The target is cell division protein BolA from Cellvibrionales.

Target sequence: MSIDEIRALLELRFPATYIDVKYIGNQYLITVVDDKFVGKKPVQRQQLVYSALKQAIMCGTIHAVQIKTFSKNEWQQYTSNMG

Starting nanobody, numbered sequentially along the chain: QVQLVESGGGLVQPGGSLRLSCAASGSISSFSIMGWYRQAPGKQRELVAHIDSSGTTIYADSVKGRFTISRDNAKNTVYLQMNSLKPEDTAVYYCNEGRFKYSPRDGNTFVITVSWGQGTQVTVSS

The predicted pose of the binder on its target:
């Protein structure tokens, strides 16, 4: 499964938001910015992302993935701190 | 690395019940999502149910009201109680673990590692 296909799976669940998908060092690196994460504890965010990637998991493409999750406000703070 | 072993499959008549178990050889992470999937001959593997570490569950529409997923973290085991079984439920049932680990350098970052069991056959036939 390609990077573009993984991005498409994420866009079905998170359609109005920033999504970045990279493959570096034998690991997928994914950033999802979506206000569905507002008020969600880390476990709830994990479940949302895991559900969105279930087809990639079922086909065996994903063995390990690094994920960053943000609300829009969290993303603005995160990018401001980066400088 | 966790090894997952499914058990409890078998042959059952329509309307019957089975309880599947998935035993982990190592500790199940307190930051994990455990799941059951199934694959019928000639079909794609499909989600049956997920359960996270807090006990929150998700079910496929086709099994809602009939199947119940549960976990016992002390026993490192996940269960699937299957009631009102139909011939359409015939498949190999697979357990998996999506294990989450937070990066010590970044509080918003986590890694997901996925492990699969070998599967257990469930056959629903008169």
């Amino acid at each position: 499964m390609s990077i573009d296909e993984i991005r498409a799976l994420l866009e079905l669940r998170f359609p109005a938001t920033y999504i970045d998908v990279k493959y570096i060092g034998n690991q997928y690196l994914i950033t999802v910015v979506d206000d569905k994460f507002v008020g969600k504890k880390p476990v709830q965010r994990q479940q949302l992302v895991y559900s969105a990637l279930k087809q990639a998991i079922m086909c065996g493409t994903i063995h390990a993935v690094q994920i960053k999750t943000f609300s829009k406000n969290e993303w603005q703070q995160y990018t401001s701190n980066m400088g | 690395q966790v090894q997952l072993v499914e058990s409890g499959g078998g042959l059952v008549q329509p309307g019957g019940s089975l309880r599947l178990s998935c035993a982990a050889s190592g500790s199940i992470s307190s930051f994990s999502i455990m799941g059951w999937y199934r694959q019928a001959p000639g079909k794609q593997r499909e989600l049956v149910a997920h359960i996270d570490s807090s006990g929150t569950t998700i079910y496929a529409d086709s099994v809602k009201g009939r199947f119940t997923i549960s976990r016992d973290n002390a026993k490192n085991t996940v269960y699937l109680q299957m009631n009102s079984l139909k011939p359409e439920d015939t498949a190999v049932y697979y357990c998996n673990e999506g294990r989450f680990k937070y990066s010590p350098r970044d509080g918003n970052t986590f890694v997901i590692t996925v492990s699969w069991g070998q599967g257990t056959q469930v056959t629903v036939s008169s």

All structures and changes in binding described here come from computation, not from measurement.

What happens when the starting nanobody, the initial baseline, has aspartate 106 changed to glutamate and isoleucine 112 to valine, both in CDR3?

Prediction: The mutant ranks about the same and is not kept. Glu106 preserves the salt bridge to the target's Lys68. Val112 retains its backbone pairing with the target's Val65 but no longer reaches Tyr50 or Ile67.

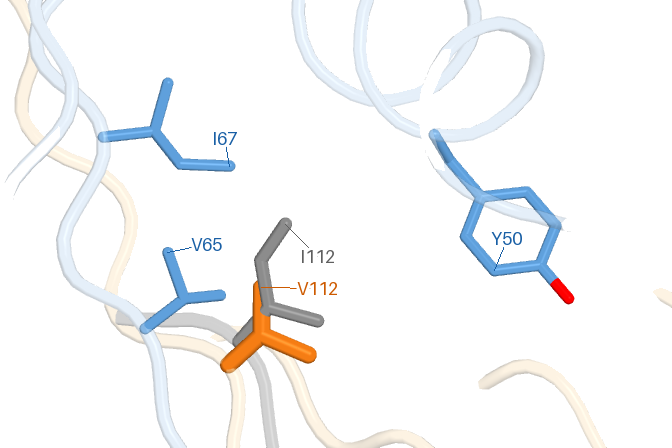
Isoleucine 112 to valine (old side chain gray, new orange), with target Tyr50, Val65 and Ile67 in blue. These views use one predicted model apiece and draw its polar contacts as dashes; the text follows the consensus of the predictions, so the two can differ.

What about isoleucine 33 to histidine in CDR1, with phenylalanine 100 to serine in CDR3?

Prediction: Predicted affinity is essentially unchanged, so the baseline stays. His33 rests against the target's Tyr50, as isoleucine does. Ser100 loses Tyr50 but hydrogen-bonds to the target's Gln46, which may compensate.

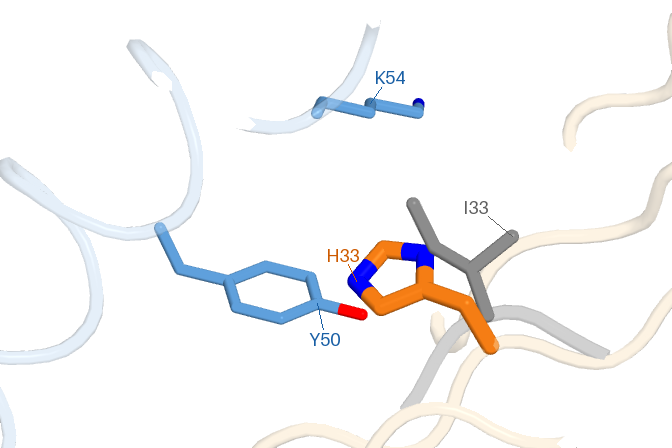
Isoleucine 33 to histidine, poses overlaid, with target Tyr50 and Lys54.

How do phenylalanine 100 to leucine and threonine 109 to serine fare?

Prediction: The mutant ranks lower and has no reliable pose. In the baseline, Phe100 lies against the target's Gln46 and Tyr50, while Thr109 touches its Gln66 and hydrogen-bonds to Lys68. Threonine suits an extended strand better than serine, a possible explanation.

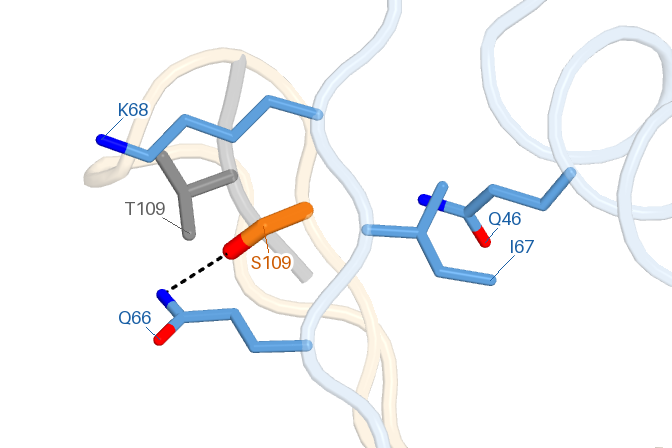
Threonine 109 to serine, with target Gln46, Gln66, Ile67 and Lys68.

Does it help to change isoleucine 58 to phenylalanine in CDR2 and threonine 113 to serine in CDR3?

Prediction: The pair is predicted to weaken binding, and its placement is uncertain. Ile58 has no lasting target contact and Thr113 only grazes the target's His63 and Ala64, so contacts do not explain the loss.

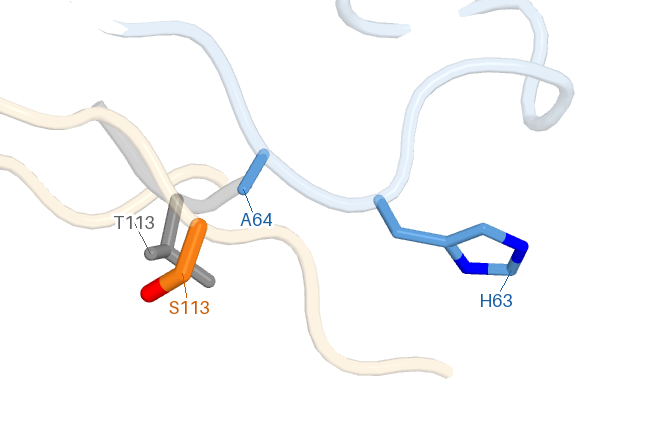
Threonine 113 to serine, with target His63 and Ala64.

What follows from asparagine 108 to leucine and isoleucine 112 to arginine in CDR3?

Prediction: Predicted affinity is lower, with no dependable pose. Asn108 hydrogen-bonds to the backbone of the target's Thr69, which a leucine side chain cannot do. Ile112 nestles among the target's Tyr50, Val65 and Ile67, probably a poor place for a charge.

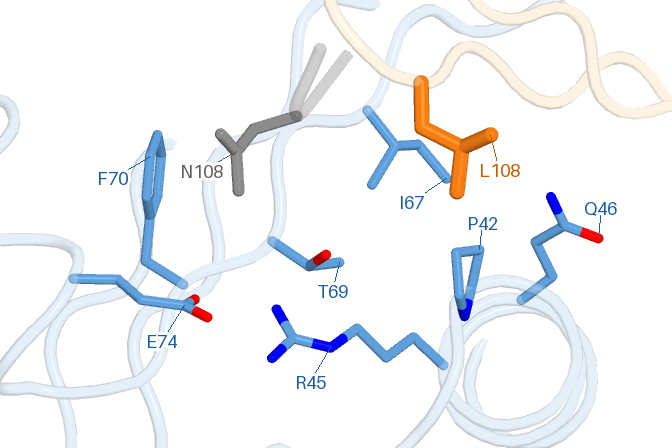
Asparagine 108 to leucine, poses overlaid, with target residues including Arg45, Thr69 and Glu74.

And threonine 109 to leucine with threonine 113 to asparagine?

Prediction: This mutant ranks lower and cannot be placed with confidence. Leucine lacks the hydroxyl that Thr109 offers the target's Lys68. Both mutations also remove strand-favoring residues from the stretch of CDR3 that pairs with the target's backbone, which may matter.

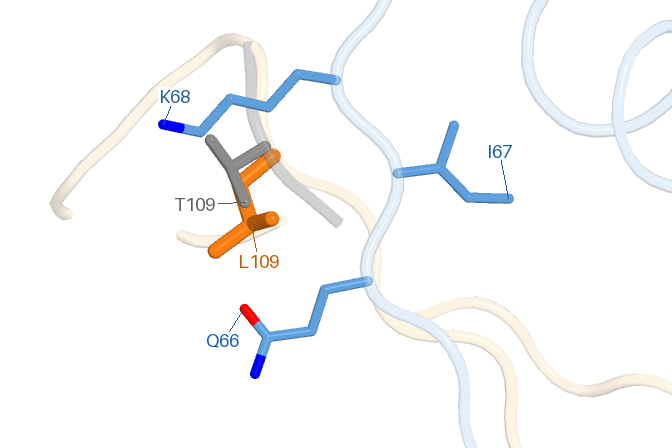
Threonine 109 to leucine, with target Gln66, Ile67 and Lys68.

What do serine 53 to alanine in CDR2 and glycine 98 to isoleucine in CDR3 do?

Prediction: They are predicted to strengthen binding, and the mutant becomes the baseline. Gly98 only skims the target's Tyr50, whereas Ile98 packs against its Ile57. The binder's Tyr102, Asn108 and Phe110 also gain contacts with Val43, Glu74 and Val49, respectively. Position 53 makes no steady contact either way, so added hydrophobic packing is the likelier cause.

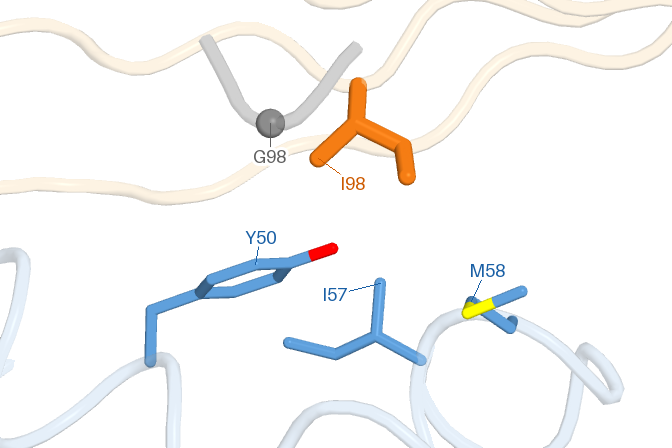
Glycine 98 to isoleucine, with target Tyr50, Ile57 and Met58.

How does this baseline respond to asparagine 108 to arginine and phenylalanine 110 to tyrosine in CDR3?

Prediction: Predicted affinity is far lower, and no trustworthy pose emerges. Asn108 hydrogen-bonds to the target's Thr69 and Glu74, and arginine may be too long to substitute. Phe110 sits among the target's Gln46, Val49 and Ile67, where a hydroxyl could be hard to bury.

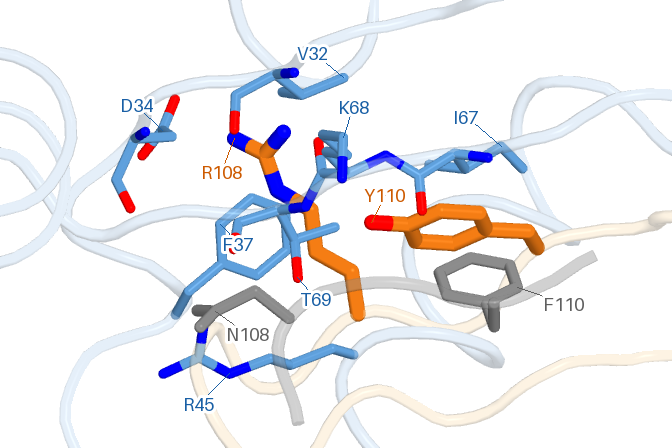
Asparagine 108 to arginine and phenylalanine 110 to tyrosine, poses overlaid, with target residues including Arg45, Ile67 and Thr69.

What is the effect of lysine 101 to tyrosine and valine 111 to threonine in CDR3?

Prediction: The mutant ranks higher and takes over as the baseline. Position 101 has no steady target contact, and Thr111 touches the target's Gln66 more lightly than valine does. The binder's Asn108 gains a hydrogen bond to the target's Arg45 and leaves Phe70, while Asp106 loses its salt bridge to Lys68. Any benefit appears indirect.

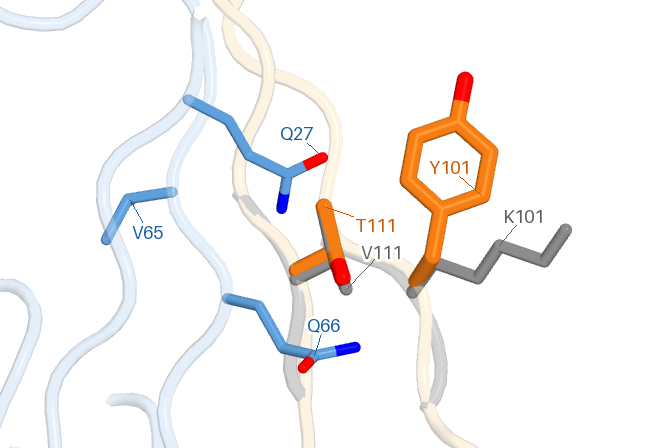
Valine 111 to threonine and lysine 101 to tyrosine, with target Gln27, Val65 and Gln66.

Where do tyrosine 102 to histidine and asparagine 108 to aspartate lead?

Prediction: They are predicted to weaken binding greatly. Tyr102 covers the target's Pro42 and Val43 and hydrogen-bonds to Gln46, but the smaller histidine keeps only Pro42. Asp108 loses the bonds to the target's Arg45 and Thr69, despite a charge that might seem to suit arginine.

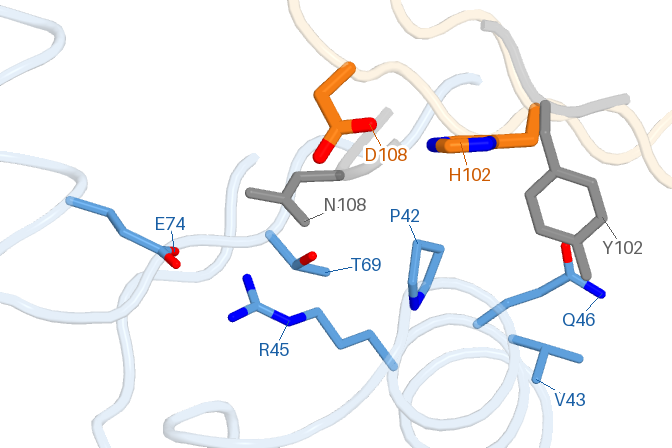
Asparagine 108 to aspartate and tyrosine 102 to histidine, with target residues including Pro42, Arg45, Gln46 and Thr69.

What about isoleucine 98 to threonine with phenylalanine 110 to leucine?

Prediction: The mutant ranks far lower. Ile98 packs against the target's Tyr50 and Ile57, whereas threonine merely brushes Ile57. Leu110 keeps its backbone pairing and touches the target's Gln46, but loses the ring's packing against Arg45, Val49 and Ile67. Both hydrophobic sites seem underfilled.

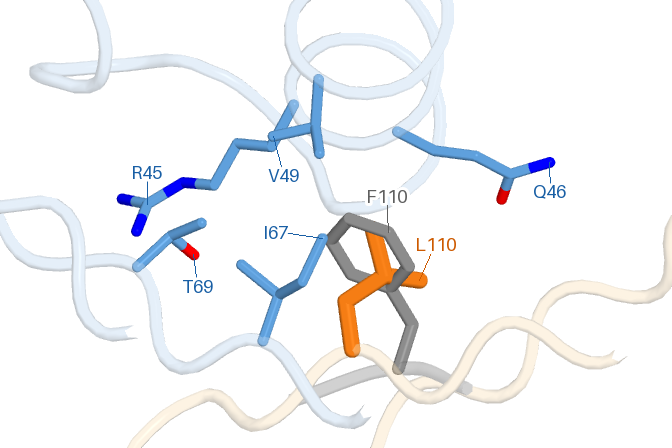
Phenylalanine 110 to leucine, with target Arg45, Gln46, Val49, Ile67 and Thr69.

How do phenylalanine 110 to tyrosine and valine 114 to alanine compare with the baseline?

Prediction: Predicted affinity is much lower. Backbone pairing survives, but Tyr110 trades packing against the target's Arg45, Val49 and Ile67 for Pro42, and Ala114 no longer reaches its Ile57. The binder's Tyr102 and Asn108 lose hydrogen bonds too, suggesting a wider disturbance of CDR3.

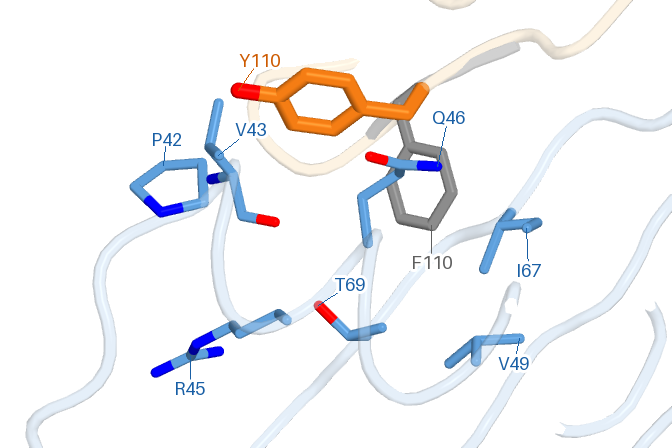
Phenylalanine 110 to tyrosine, with target residues including Pro42, Arg45, Val49 and Ile67.

What comes of phenylalanine 100 to tyrosine and threonine 111 to histidine?

Prediction: The pair is predicted to weaken binding sharply. Tyr100 keeps the contacts with the target's Gln46 and Tyr50, and His111 leans more fully on its Gln66. However, the binder's Tyr102 loses Gln46 and Ile98 loses Tyr50, so the larger side chains may unsettle their neighbors.

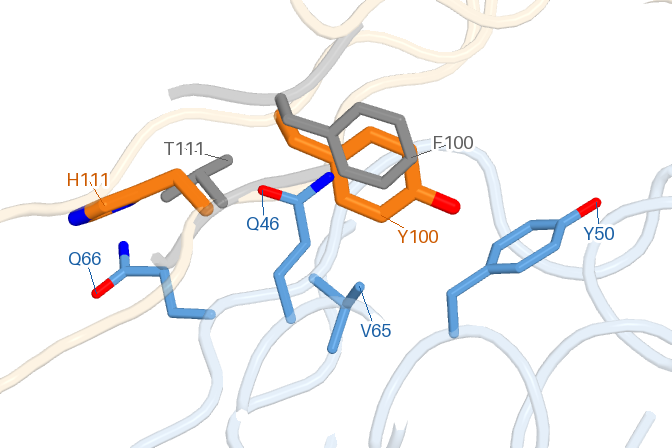
Phenylalanine 100 to tyrosine and threonine 111 to histidine, with target Gln46, Tyr50, Val65 and Gln66.

How does a mutant with isoleucine 58 to glutamate and glycine 107 to proline rank?

Prediction: It ranks higher, and both mutations join the baseline. Pro107, in CDR3, packs against the target's Pro42, which glycine hardly touches, and its ring may also stiffen the loop. Glu58 makes no steady target contact, so proline is the more plausible contributor, though neither is tested alone.

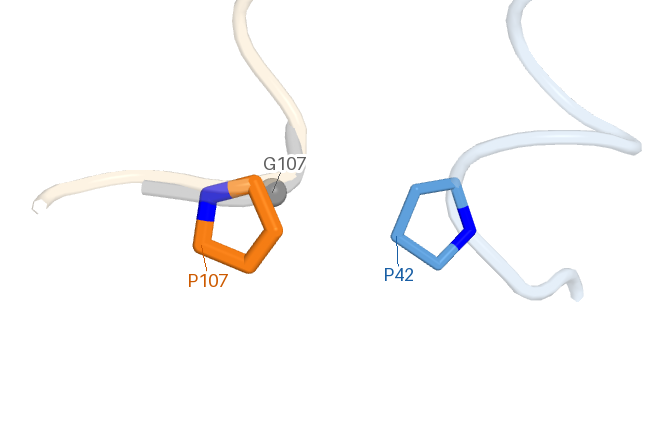
Glycine 107 to proline, with target Pro42.

What happens with proline 107 to phenylalanine and phenylalanine 110 to tryptophan?

Prediction: Binding is predicted to weaken. Phe107 still meets the target's Pro42, and Trp110 keeps Gln46, Val49 and Ile67. Yet the binder's Trp110 and Asn108 both lose packing against the target's Arg45, with Asn108 turning toward Phe70 and Glu74. The bulkier pair may reshape the loop.

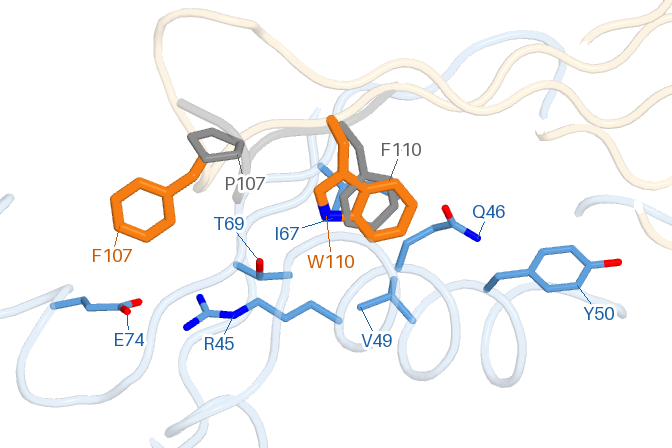
Phenylalanine 110 to tryptophan and proline 107 to phenylalanine, with target residues including Arg45, Gln46, Val49 and Ile67.

And proline 107 to threonine with valine 114 to methionine?

Prediction: The mutant ranks lower. Met114 keeps valine's contacts with the target's Ile57 and His63, but Thr107 only grazes its Pro42, and the binder's Asn108 and Phe110 lose packing against Arg45. New salt bridges, from the binder's Glu58 to Lys54 and Asp106 to Lys68, evidently do not compensate.

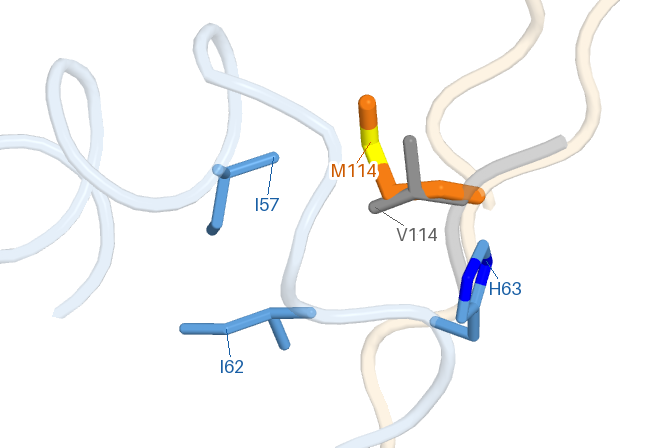
Valine 114 to methionine, with target Ile57, Ile62 and His63.

Do methionine 34 to arginine in CDR1 and threonine 113 to glutamate make a difference?

Prediction: Predicted affinity is about level, and the baseline stands. Position 34 has no steady target contact, and Glu113 skims the target's His63 and Ala64 as threonine does, so both new charges seem peripheral to the interface.

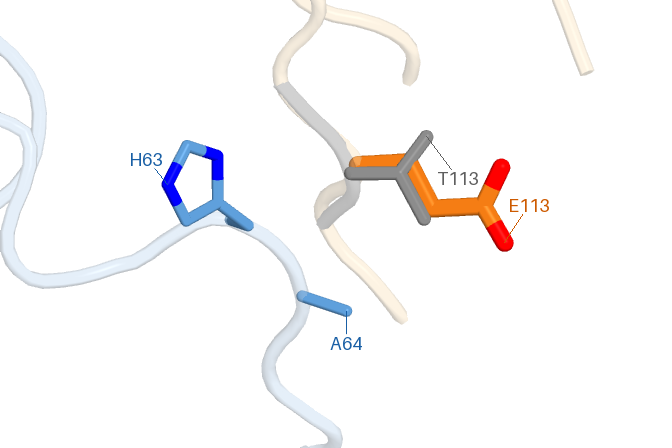
Threonine 113 to glutamate, with target His63 and Ala64.

The best design carries serine 53 to alanine, isoleucine 58 to glutamate, glycine 98 to isoleucine, lysine 101 to tyrosine, glycine 107 to proline and valine 111 to threonine. It ranks far higher than the start, and its predicted interface is moderately confident.

Final sequence: QVQLVESGGGLVQPGGSLRLSCAASGSISSFSIMGWYRQAPGKQRELVAHIDASGTTEYADSVKGRFTISRDNAKNTVYLQMNSLKPEDTAVYYCNEIRFYYSPRDPNTFTITVSWGQGTQVTVSS

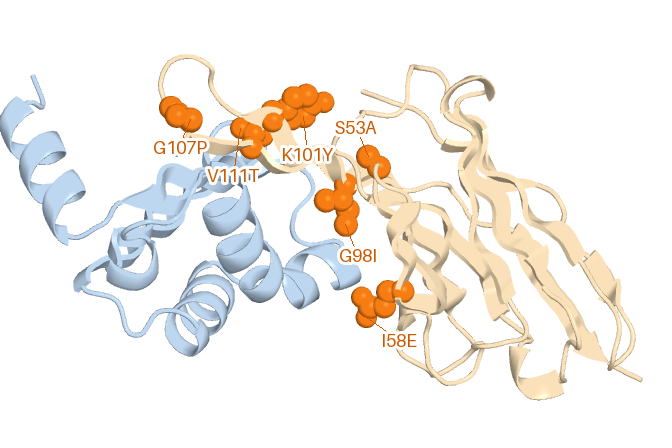
The final complex, with the target pale blue, the binder pale orange and the changed side chains as orange spheres.

What does this target want from a binder?

The predictions favor an extended CDR3 whose positions 108, 110, 112 and 114 pair with the backbone of the target's Thr69, Ile67, Val65 and His63. Hydrophobic side chains complete the fit: the binder's Phe110 against Val49 and Ile67, Ile112 against Tyr50 and Val65, and Ile98 and Val114 against Ile57. The framework's Tyr37 and Trp116 cover the target's Met58. At the other end, the predictions favor Pro107 against the target's Pro42, Tyr102 bonding to its Gln46 and Asn108 bonding to its Arg45.

Because the mutations come in pairs, individual preferences remain inferences. Every mutant that replaces the binder's Phe110, Asn108, Thr109 or Pro107 ranks lower. The predictions also argue against a charge at 112, smaller side chains at 98, 102 or 114, and added bulk at 100 and 111 together. Extra salt bridges appear to be no substitute for close packing.